A tryptophan sits partway along a helix of this target, in a stretch of sequence it shares with aspartate, arginine, glutamine and tyrosine. The protein is the CRISPR-associated endoribonuclease Cas2 from a Chloroflexota bacterium, and the binder was a 118-residue nanobody.

Target sequence: MRYLISYDLRAPNRDYERLYSALDGIGAKRVLESAWAVQVTNMGAAGIRDWVRQYTDDDDGVLVSPLQTDWAAWRAQVNINDV

Starting nanobody: QVQLVESGGGLVQPGGSLRLSCVASGFTLSSYDMNWFRQAPGKEREFVAGVGGVFPFTYYADSVKGRFTVSRDDAKNTVYLQMNSLKPEDTGVYYCKRLKLYGVPALWGQGTQVTVSS

Predicted complex (target, then binder):
């Protein structure tokens, strides 16, 4: 199933390079500056959220939702159909 | 007791190789993402390499990419760091880290010294 991962990174002094490398490592594609799309099987939105939180602080926001076929994007960095 | 114990450090000449091991005890490694960090004298700990638990992937700091390889053997509850083409700049204490997971805090090993000197 395809999922949208979105985050709100609130800590100004944190190095989030490990988060970006980990998302890239699981095959996620960056759609917007704070939004990624990923194809995942055998894991639901809560599992993906908990995995992402390994790389964020408790103050950061994380949202994970299924991406249905009725999506739309403006100025996206990638076509979600290619994820 | 829940712990990580690193080994395999030592003194090596530039261009040499070392293989570090990180043995976990008191918990099962298989679910956790694991990282290697290092700390040079007078500097903060810096990320070196990471290996995924649930998702199979590896990633590296730019300074070690192409020279270091991280791996895991979950049957032996162990993470490895193969370090090739070592440089004096790689000198430091190398730490294994189990990343936090919901309800479970991060865990650091004690470290193993790596010294690259002619």
């Amino acid at each position: 199933m395809r999922y949208l991962i979105s985050y709100d990174l609130r800590a100004p002094n944190r190095d989030y390079e490990r988060l970006y490398s980990a998302l890239d490592g699981i095959g996620a594609k960056r759609v917007l500056e704070s939004a990624w799309a990923v194809q995942v099987t055998n894991m639901g939105a809560a599992g993906i959220r908990d995995w992402v939180r390994q790389y964020t602080d408790d103050d950061d926001g994380v949202l994970v939702s299924p991406l249905q076929t009725d999506w739309a994007a403006w100025r996206a960095q990638v076509n979600i159909n290619d994820v | 007791q829940v712990q990580l114990v690193e080994s395999g450090g030592g003194l090596v000449q530039p261009g040499g190789s070392l293989r570090l091991s990180c043995v976990a005890s008191g918990f099962t490694l298989s679910s956790y993402d694991m990282n290697w960090f290092r700390q040079a004298p007078g500097k903060e700990r810096e990320f070196v390499a990471g290996v995924g638990g649930v998702f199979p992937f590896t990633y590296y700091a730019d300074s070690v990419k192409g020279r270091f390889t991280v791996s895991r053997d979950d049957a032996k509850n162990t993470v490895y760091l193969q370090m090739n083409s070592l440089k004096p700049e790689d000198t430091g204490v190398y730490y294994c880290k189990r990343l936090k997971l919901y309800g479970v805090p991060a865990l650091w090993g004690q470290g193993t010294q790596v010294t690259v000197s002619s």

All structures and binding outcomes here were computed, and none was measured. Numbering runs sequentially along each chain, without an antibody scheme. Each round mutated the template, meaning the best nanobody so far. The starting design could not be placed on the target with confidence, so its contacts were unknown.

## Round 1: F55Y

F55Y added a hydroxyl to the binder's Phe55, a CDR2 residue with no known partner. The predicted effect on target engagement was a reduction relative to the template. The variant had no reliable pose to explain this, and it was dropped.

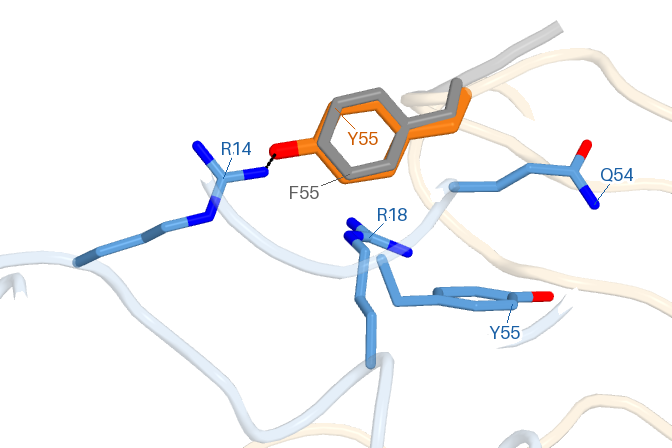
Overlay of F55Y with target Arg14, Arg18, Gln54 and Tyr55, showing the old side chain in gray, the new one in orange and target residues in blue. These views use one predicted model apiece and draw its polar contacts as dashes; the text follows the consensus of the predictions, so the two can differ.

## Round 2: N35W+F55M+F57I

This round put a bulky tryptophan at Asn35 in CDR1 and replaced two CDR2 rings, Phe55 and Phe57, with nonaromatic hydrophobic side chains. Once these were in the sequence, predicted affinity was lower. Placement remained uncertain, no single mutation could be blamed, and the template stayed.

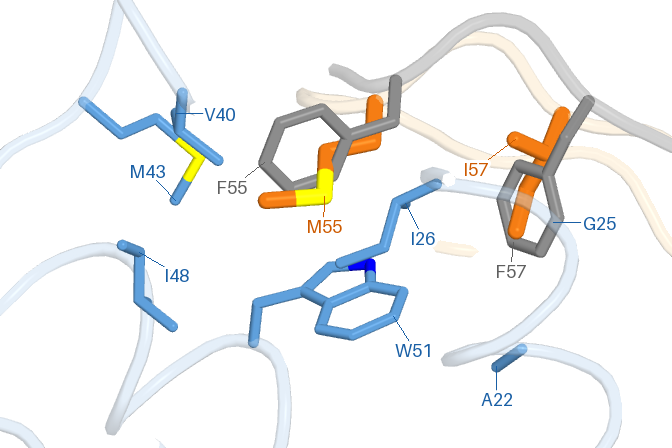
F55M and F57I with target residues including Ala22, Ile26, Met43 and Trp51.

## Round 3: D33K

D33K reversed the charge of Asp33 in CDR1. Following it, the binder was predicted to bind less tightly. There were no trustworthy contacts to interpret, and aspartate was kept.

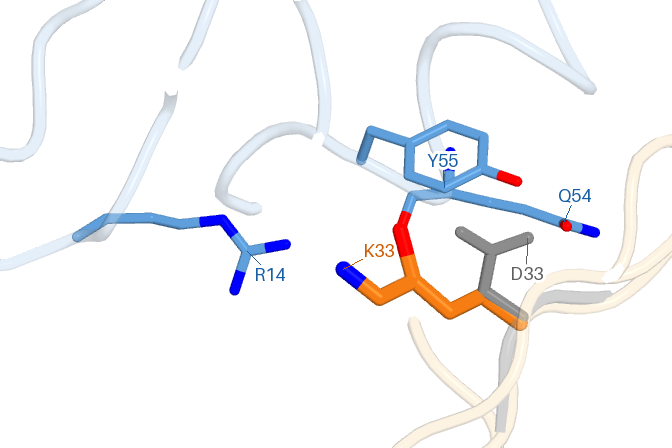
Overlay of D33K with target Arg14, Gln54 and Tyr55.

## Round 4: F55G

F55G removed the Phe55 side chain altogether. Afterwards the modelled binder likely bound more loosely, and it was set aside. Glycine offers less packing surface and more flexibility, but without a dependable pose either explanation was speculative.

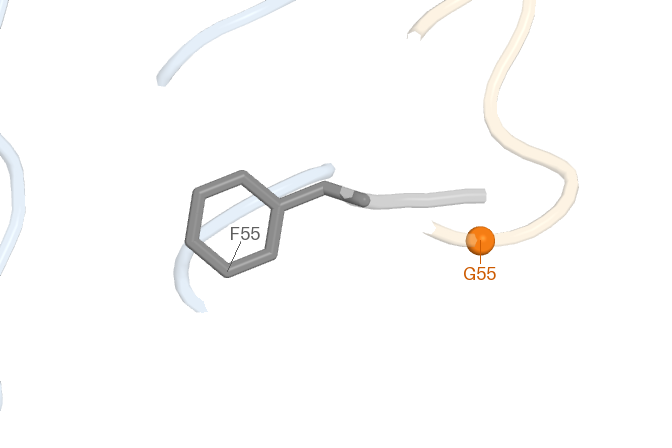
Overlay of F55G, with no target residue near enough to draw.

## Round 5: D33V

D33V exchanged the CDR1 carboxylate for a small, branched hydrophobic group. Computed target engagement was reduced relative to the template. With the binding geometry still unresolved, the cause was unclear, and Asp33 stayed.

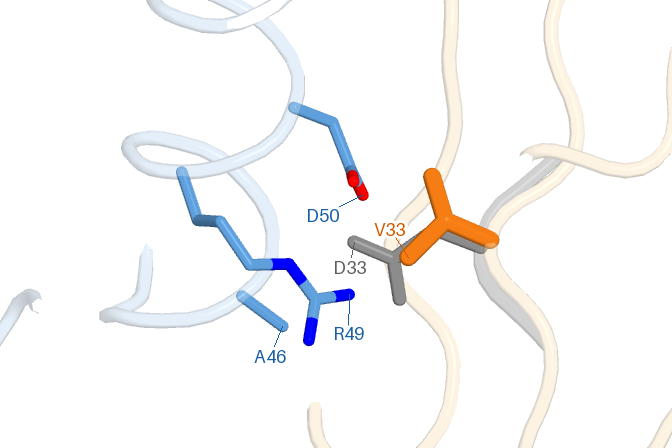
Overlay of D33V with target Ala46, Arg49 and Asp50.

## Round 6: F55P+Y59R+K100D

In CDR2, Phe55 became a rigid proline and Tyr59 a positive arginine, while Lys100 in CDR3 turned acidic. With all three in place, expected affinity was lower. The model gave no firm placement or individual culprit, and the set was discarded.

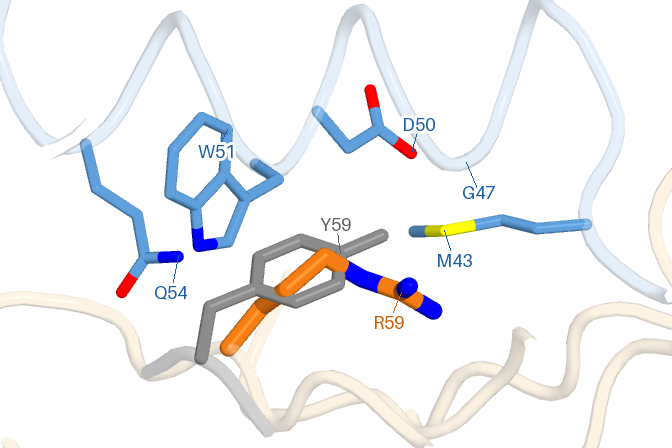
Overlay of Y59R with target Met43, Gly47, Asp50, Trp51 and Gln54.

## Round 7: F57R+Y59S+L99D

Phe57 and Tyr59 in CDR2 and Leu99 in CDR3 all gave way to charged or small polar residues. The resulting binder was predicted to hold the target less tightly, so the template stood. Lost hydrophobic surface may have mattered, though no credible pose supported that reading.

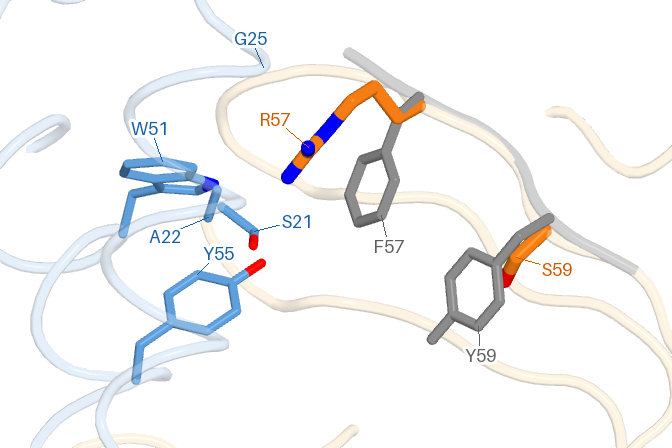
Overlay of F57R and Y59S with target Ser21, Ala22, Gly25, Trp51 and Tyr55.

## Round 8: L99I

L99I kept the size of this CDR3 side chain but moved its branch toward the backbone. After the swap, the model suggested looser binding. An uncertain pose left this unexplained, and leucine remained.

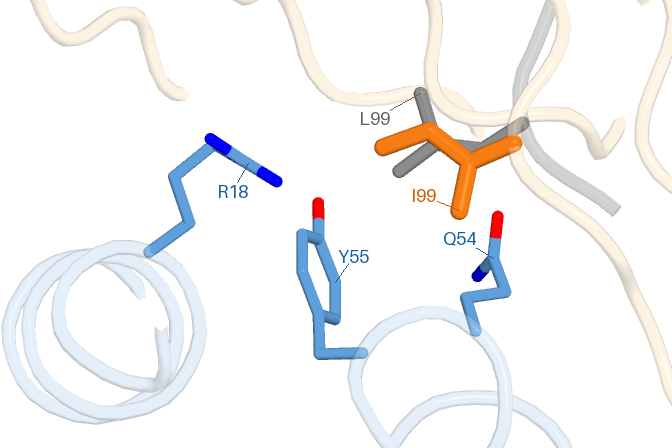
L99I with target Arg18, Gln54 and Tyr55.

## Round 9: Y59F

Y59F took the hydroxyl off Tyr59 in CDR2, whose partners were unknown. Predicted target engagement improved, and the variant became the template.

For the first time, the nanobody had a confident pose. Phe59 lay against the target's Arg18 and Ser21, and also reached Ala22 and Tyr55. A plain ring may have suited this spot because it could cover the nonpolar parts of those side chains without burying a hydroxyl.

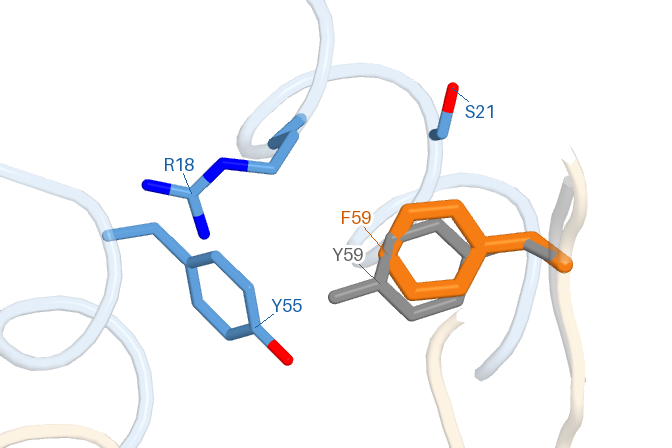
Y59F with target Arg18, Ser21 and Tyr55.

## Round 10: F55L

In the new template, the binder's Phe55 rested on a hydrophobic patch formed by the target's Ile26, Val40, Met43 and Trp51. F55L substituted a smaller, nonaromatic side chain. Once it was in the sequence, predicted affinity was far lower.

The pose became unreliable, and Phe55 was retained. With the neighboring binder residues as they were, leucine may have covered too little of the patch.

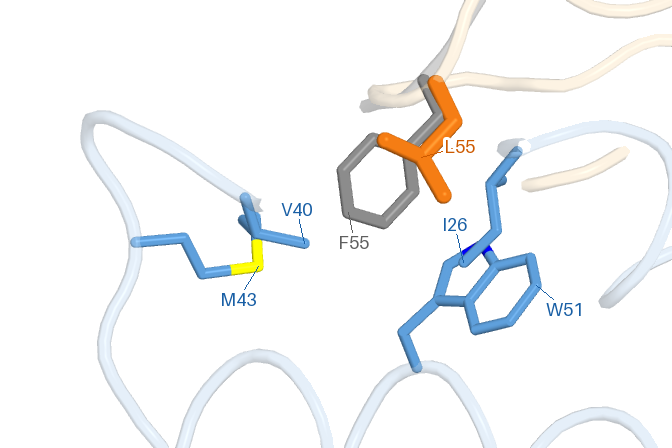
Overlay of F55L with target Ile26, Val40, Met43 and Trp51.

## Round 11: Y32G+F55Y+Y102H

Tyr32 in CDR1 only grazed the target's Gln54, and Tyr102 in CDR3 just reached its Asp50 and Arg53. They became glycine and histidine, while Phe55, on the hydrophobic patch, became tyrosine. Following these mutations, the binder was predicted to bind far less tightly.

It could no longer be placed confidently and was dropped. A hydroxyl on a nonpolar patch was one plausible cost and a looser CDR1 another, but the effects could not be separated.

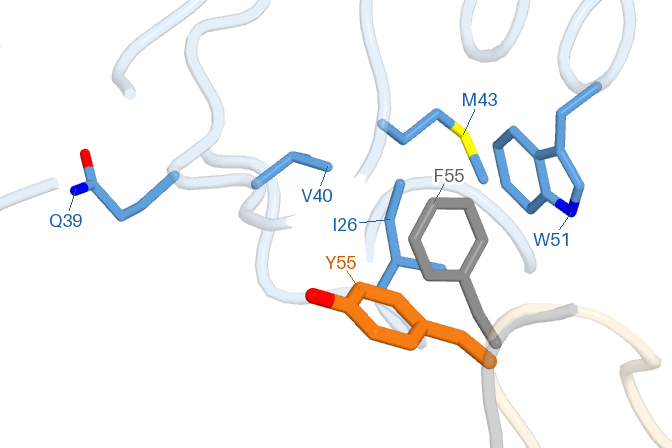
Overlay of F55Y with target Ile26, Gln39, Val40, Met43 and Trp51.

## Round 12: N35F

The binder's Asn35 hydrogen-bonded to the target's Arg18, and N35F replaced its amide with a large ring. The modelled binder then likely bound far more loosely.

No dependable pose survived, and Asn35 stayed. Phenylalanine could not make the same bond, and its bulk may have crowded the interface or the nanobody itself.

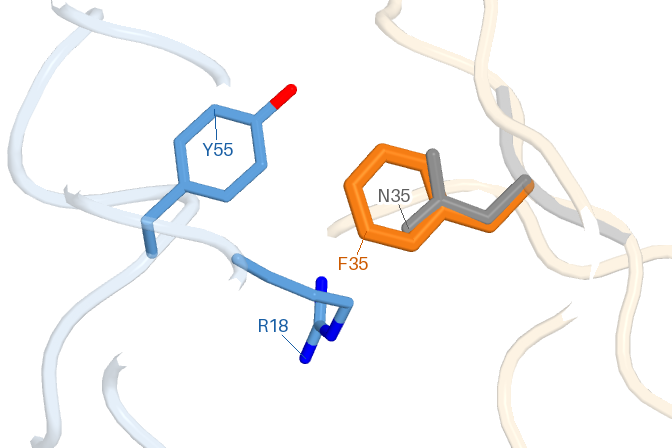
Overlay of N35F with target Arg18 and Tyr55.

## Round 13: D33G

The binder's Asp33 hydrogen-bonded to the target's Trp51 and Tyr55, made a backbone hydrogen bond with Gln54, and packed against Gln54 and Tyr55. D33G removed its side chain. Computed target engagement fell sharply, and the template was kept.

The placement was again uncertain. A short carboxylate can accept bonds from both an indole NH and a phenolic hydroxyl, so Asp33 probably served as an anchor. Neither glycine nor the lysine and valine tried earlier could do that.

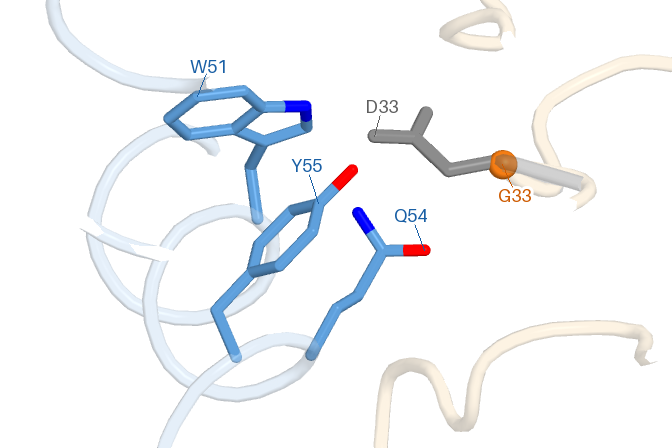
Overlay of D33G with target Trp51, Gln54 and Tyr55.

## Round 14: Y102K

Y102K put a flexible, positive side chain in place of the CDR3 tyrosine that brushed the target's Asp50 and Arg53. With it in the sequence, predicted affinity was higher, and the variant became the template.

Lys102 packed against Asp50. Opposite charges may have helped, although the model showed no salt bridge between them.

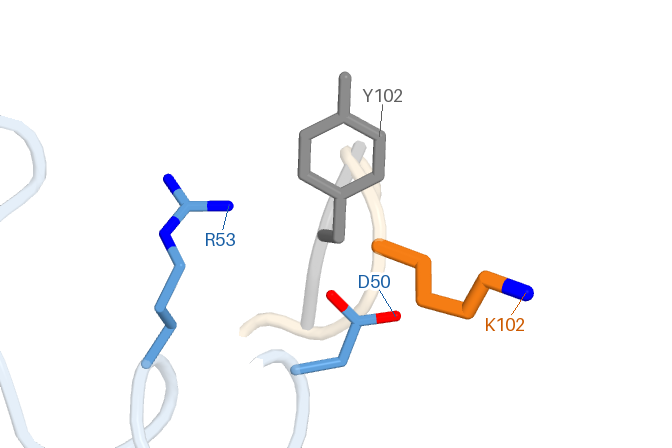
Y102K with target Asp50 and Arg53.

## Round 15: V54L+F55L+F59V

Three CDR2 residues changed together. Val54 had touched the target's Met43, Phe55 had covered the hydrophobic patch, and Phe59 had lain against Arg18, Ser21, Ala22 and Tyr55. Following the mutations, the binder was predicted to bind more tightly, and all three were carried forward.

Leu54 kept the Met43 contact and added a backbone hydrogen bond with the target's Asn42. Leu55 held Ile26, Met43 and Trp51 but not Val40, while Val59 only skimmed Ser21. The binder's Asp33 gained a hydrogen bond to Gln54.

Around the target's Arg18, the binder lost the Asn35 hydrogen bond and packing from Phe37, but also shed a close, potentially repulsive approach by Lys97.

No one mutation could be credited. F55L alone had fared badly on an earlier template, so its effect evidently depended on context, perhaps the larger Leu54 beside it. A ring at position 59 was also dispensable here.

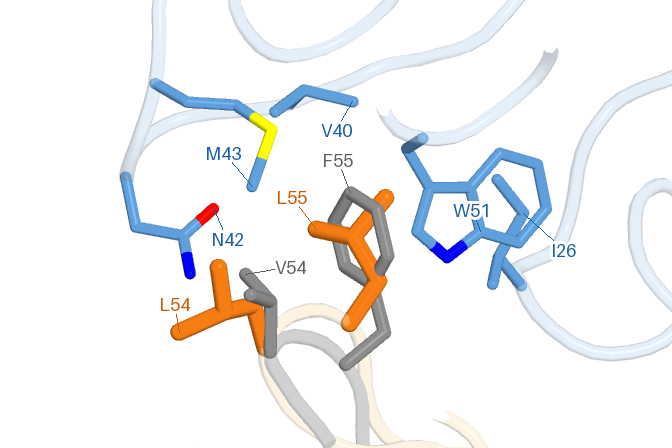
F55L and V54L with target Ile26, Val40, Asn42, Met43 and Trp51.

## Round 16: F57N

Phe57 in CDR2 lay across the target's Ala22, Gly25 and Ile26. F57N made it smaller and polar. Afterwards, the model indicated far looser binding.

Confidence in the pose was lost, and Phe57 stayed. Alanine and glycine leave a flat, nonpolar helix face, which probably suited a broad ring better than an amide.

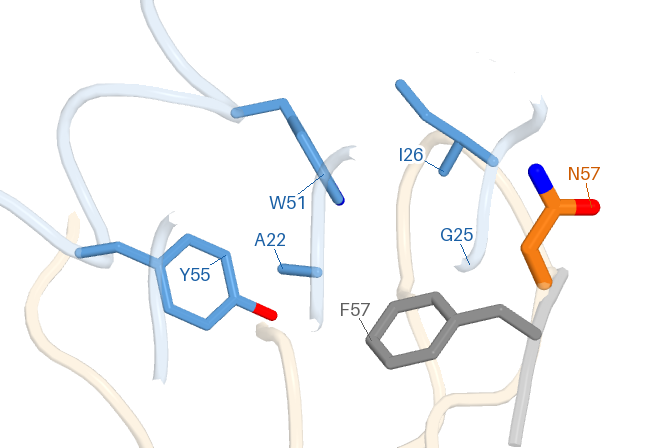
Overlay of F57N with target Ala22, Gly25, Ile26, Trp51 and Tyr55.

## What the predictions favored

The best design came from round 15 and differed from the start by V54L+F55L+Y59V+Y102K. It was predicted to bind far better than the start, with a moderately confident interface.

Final nanobody: QVQLVESGGGLVQPGGSLRLSCVASGFTLSSYDMNWFRQAPGKEREFVAGVGGLLPFTVYADSVKGRFTVSRDDAKNTVYLQMNSLKPEDTGVYYCKRLKLKGVPALWGQGTQVTVSS

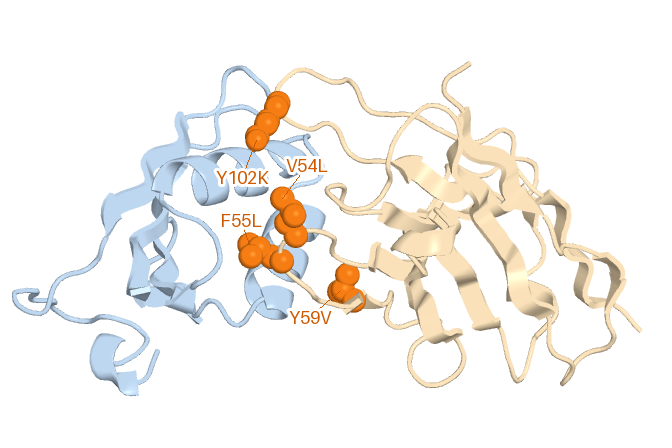
The final complex, with the target in pale blue, the binder in pale orange and side chains that differ from the start as orange spheres.

The predictions favored a polar anchor beside a hydrophobic CDR2. The anchor was Asp33, accepting hydrogen bonds from the target's Trp51, Gln54 and Tyr55. Phe57 supplied a ring for the target's Ala22, Gly25 and Ile26, while the paired Leu54 and Leu55 together covered Met43, Ile26 and Trp51. Position 59 did best with nonpolar residues lacking a hydroxyl, and framework Phe47 rested on the target's Arg18.

In CDR3, the models favored leucines at 99 and 101 against the target's Gln54, and lysines facing its acids. Lys100 formed a salt bridge with Asp58 and a hydrogen bond to the Thr56 backbone, and Lys102 met Asp50. Of these, only position 102 was tested singly on a confidently placed template.

The predictions argued against replacing Asp33, making position 57 polar, putting a bulky ring at 35, or changing Phe55 without its neighbors.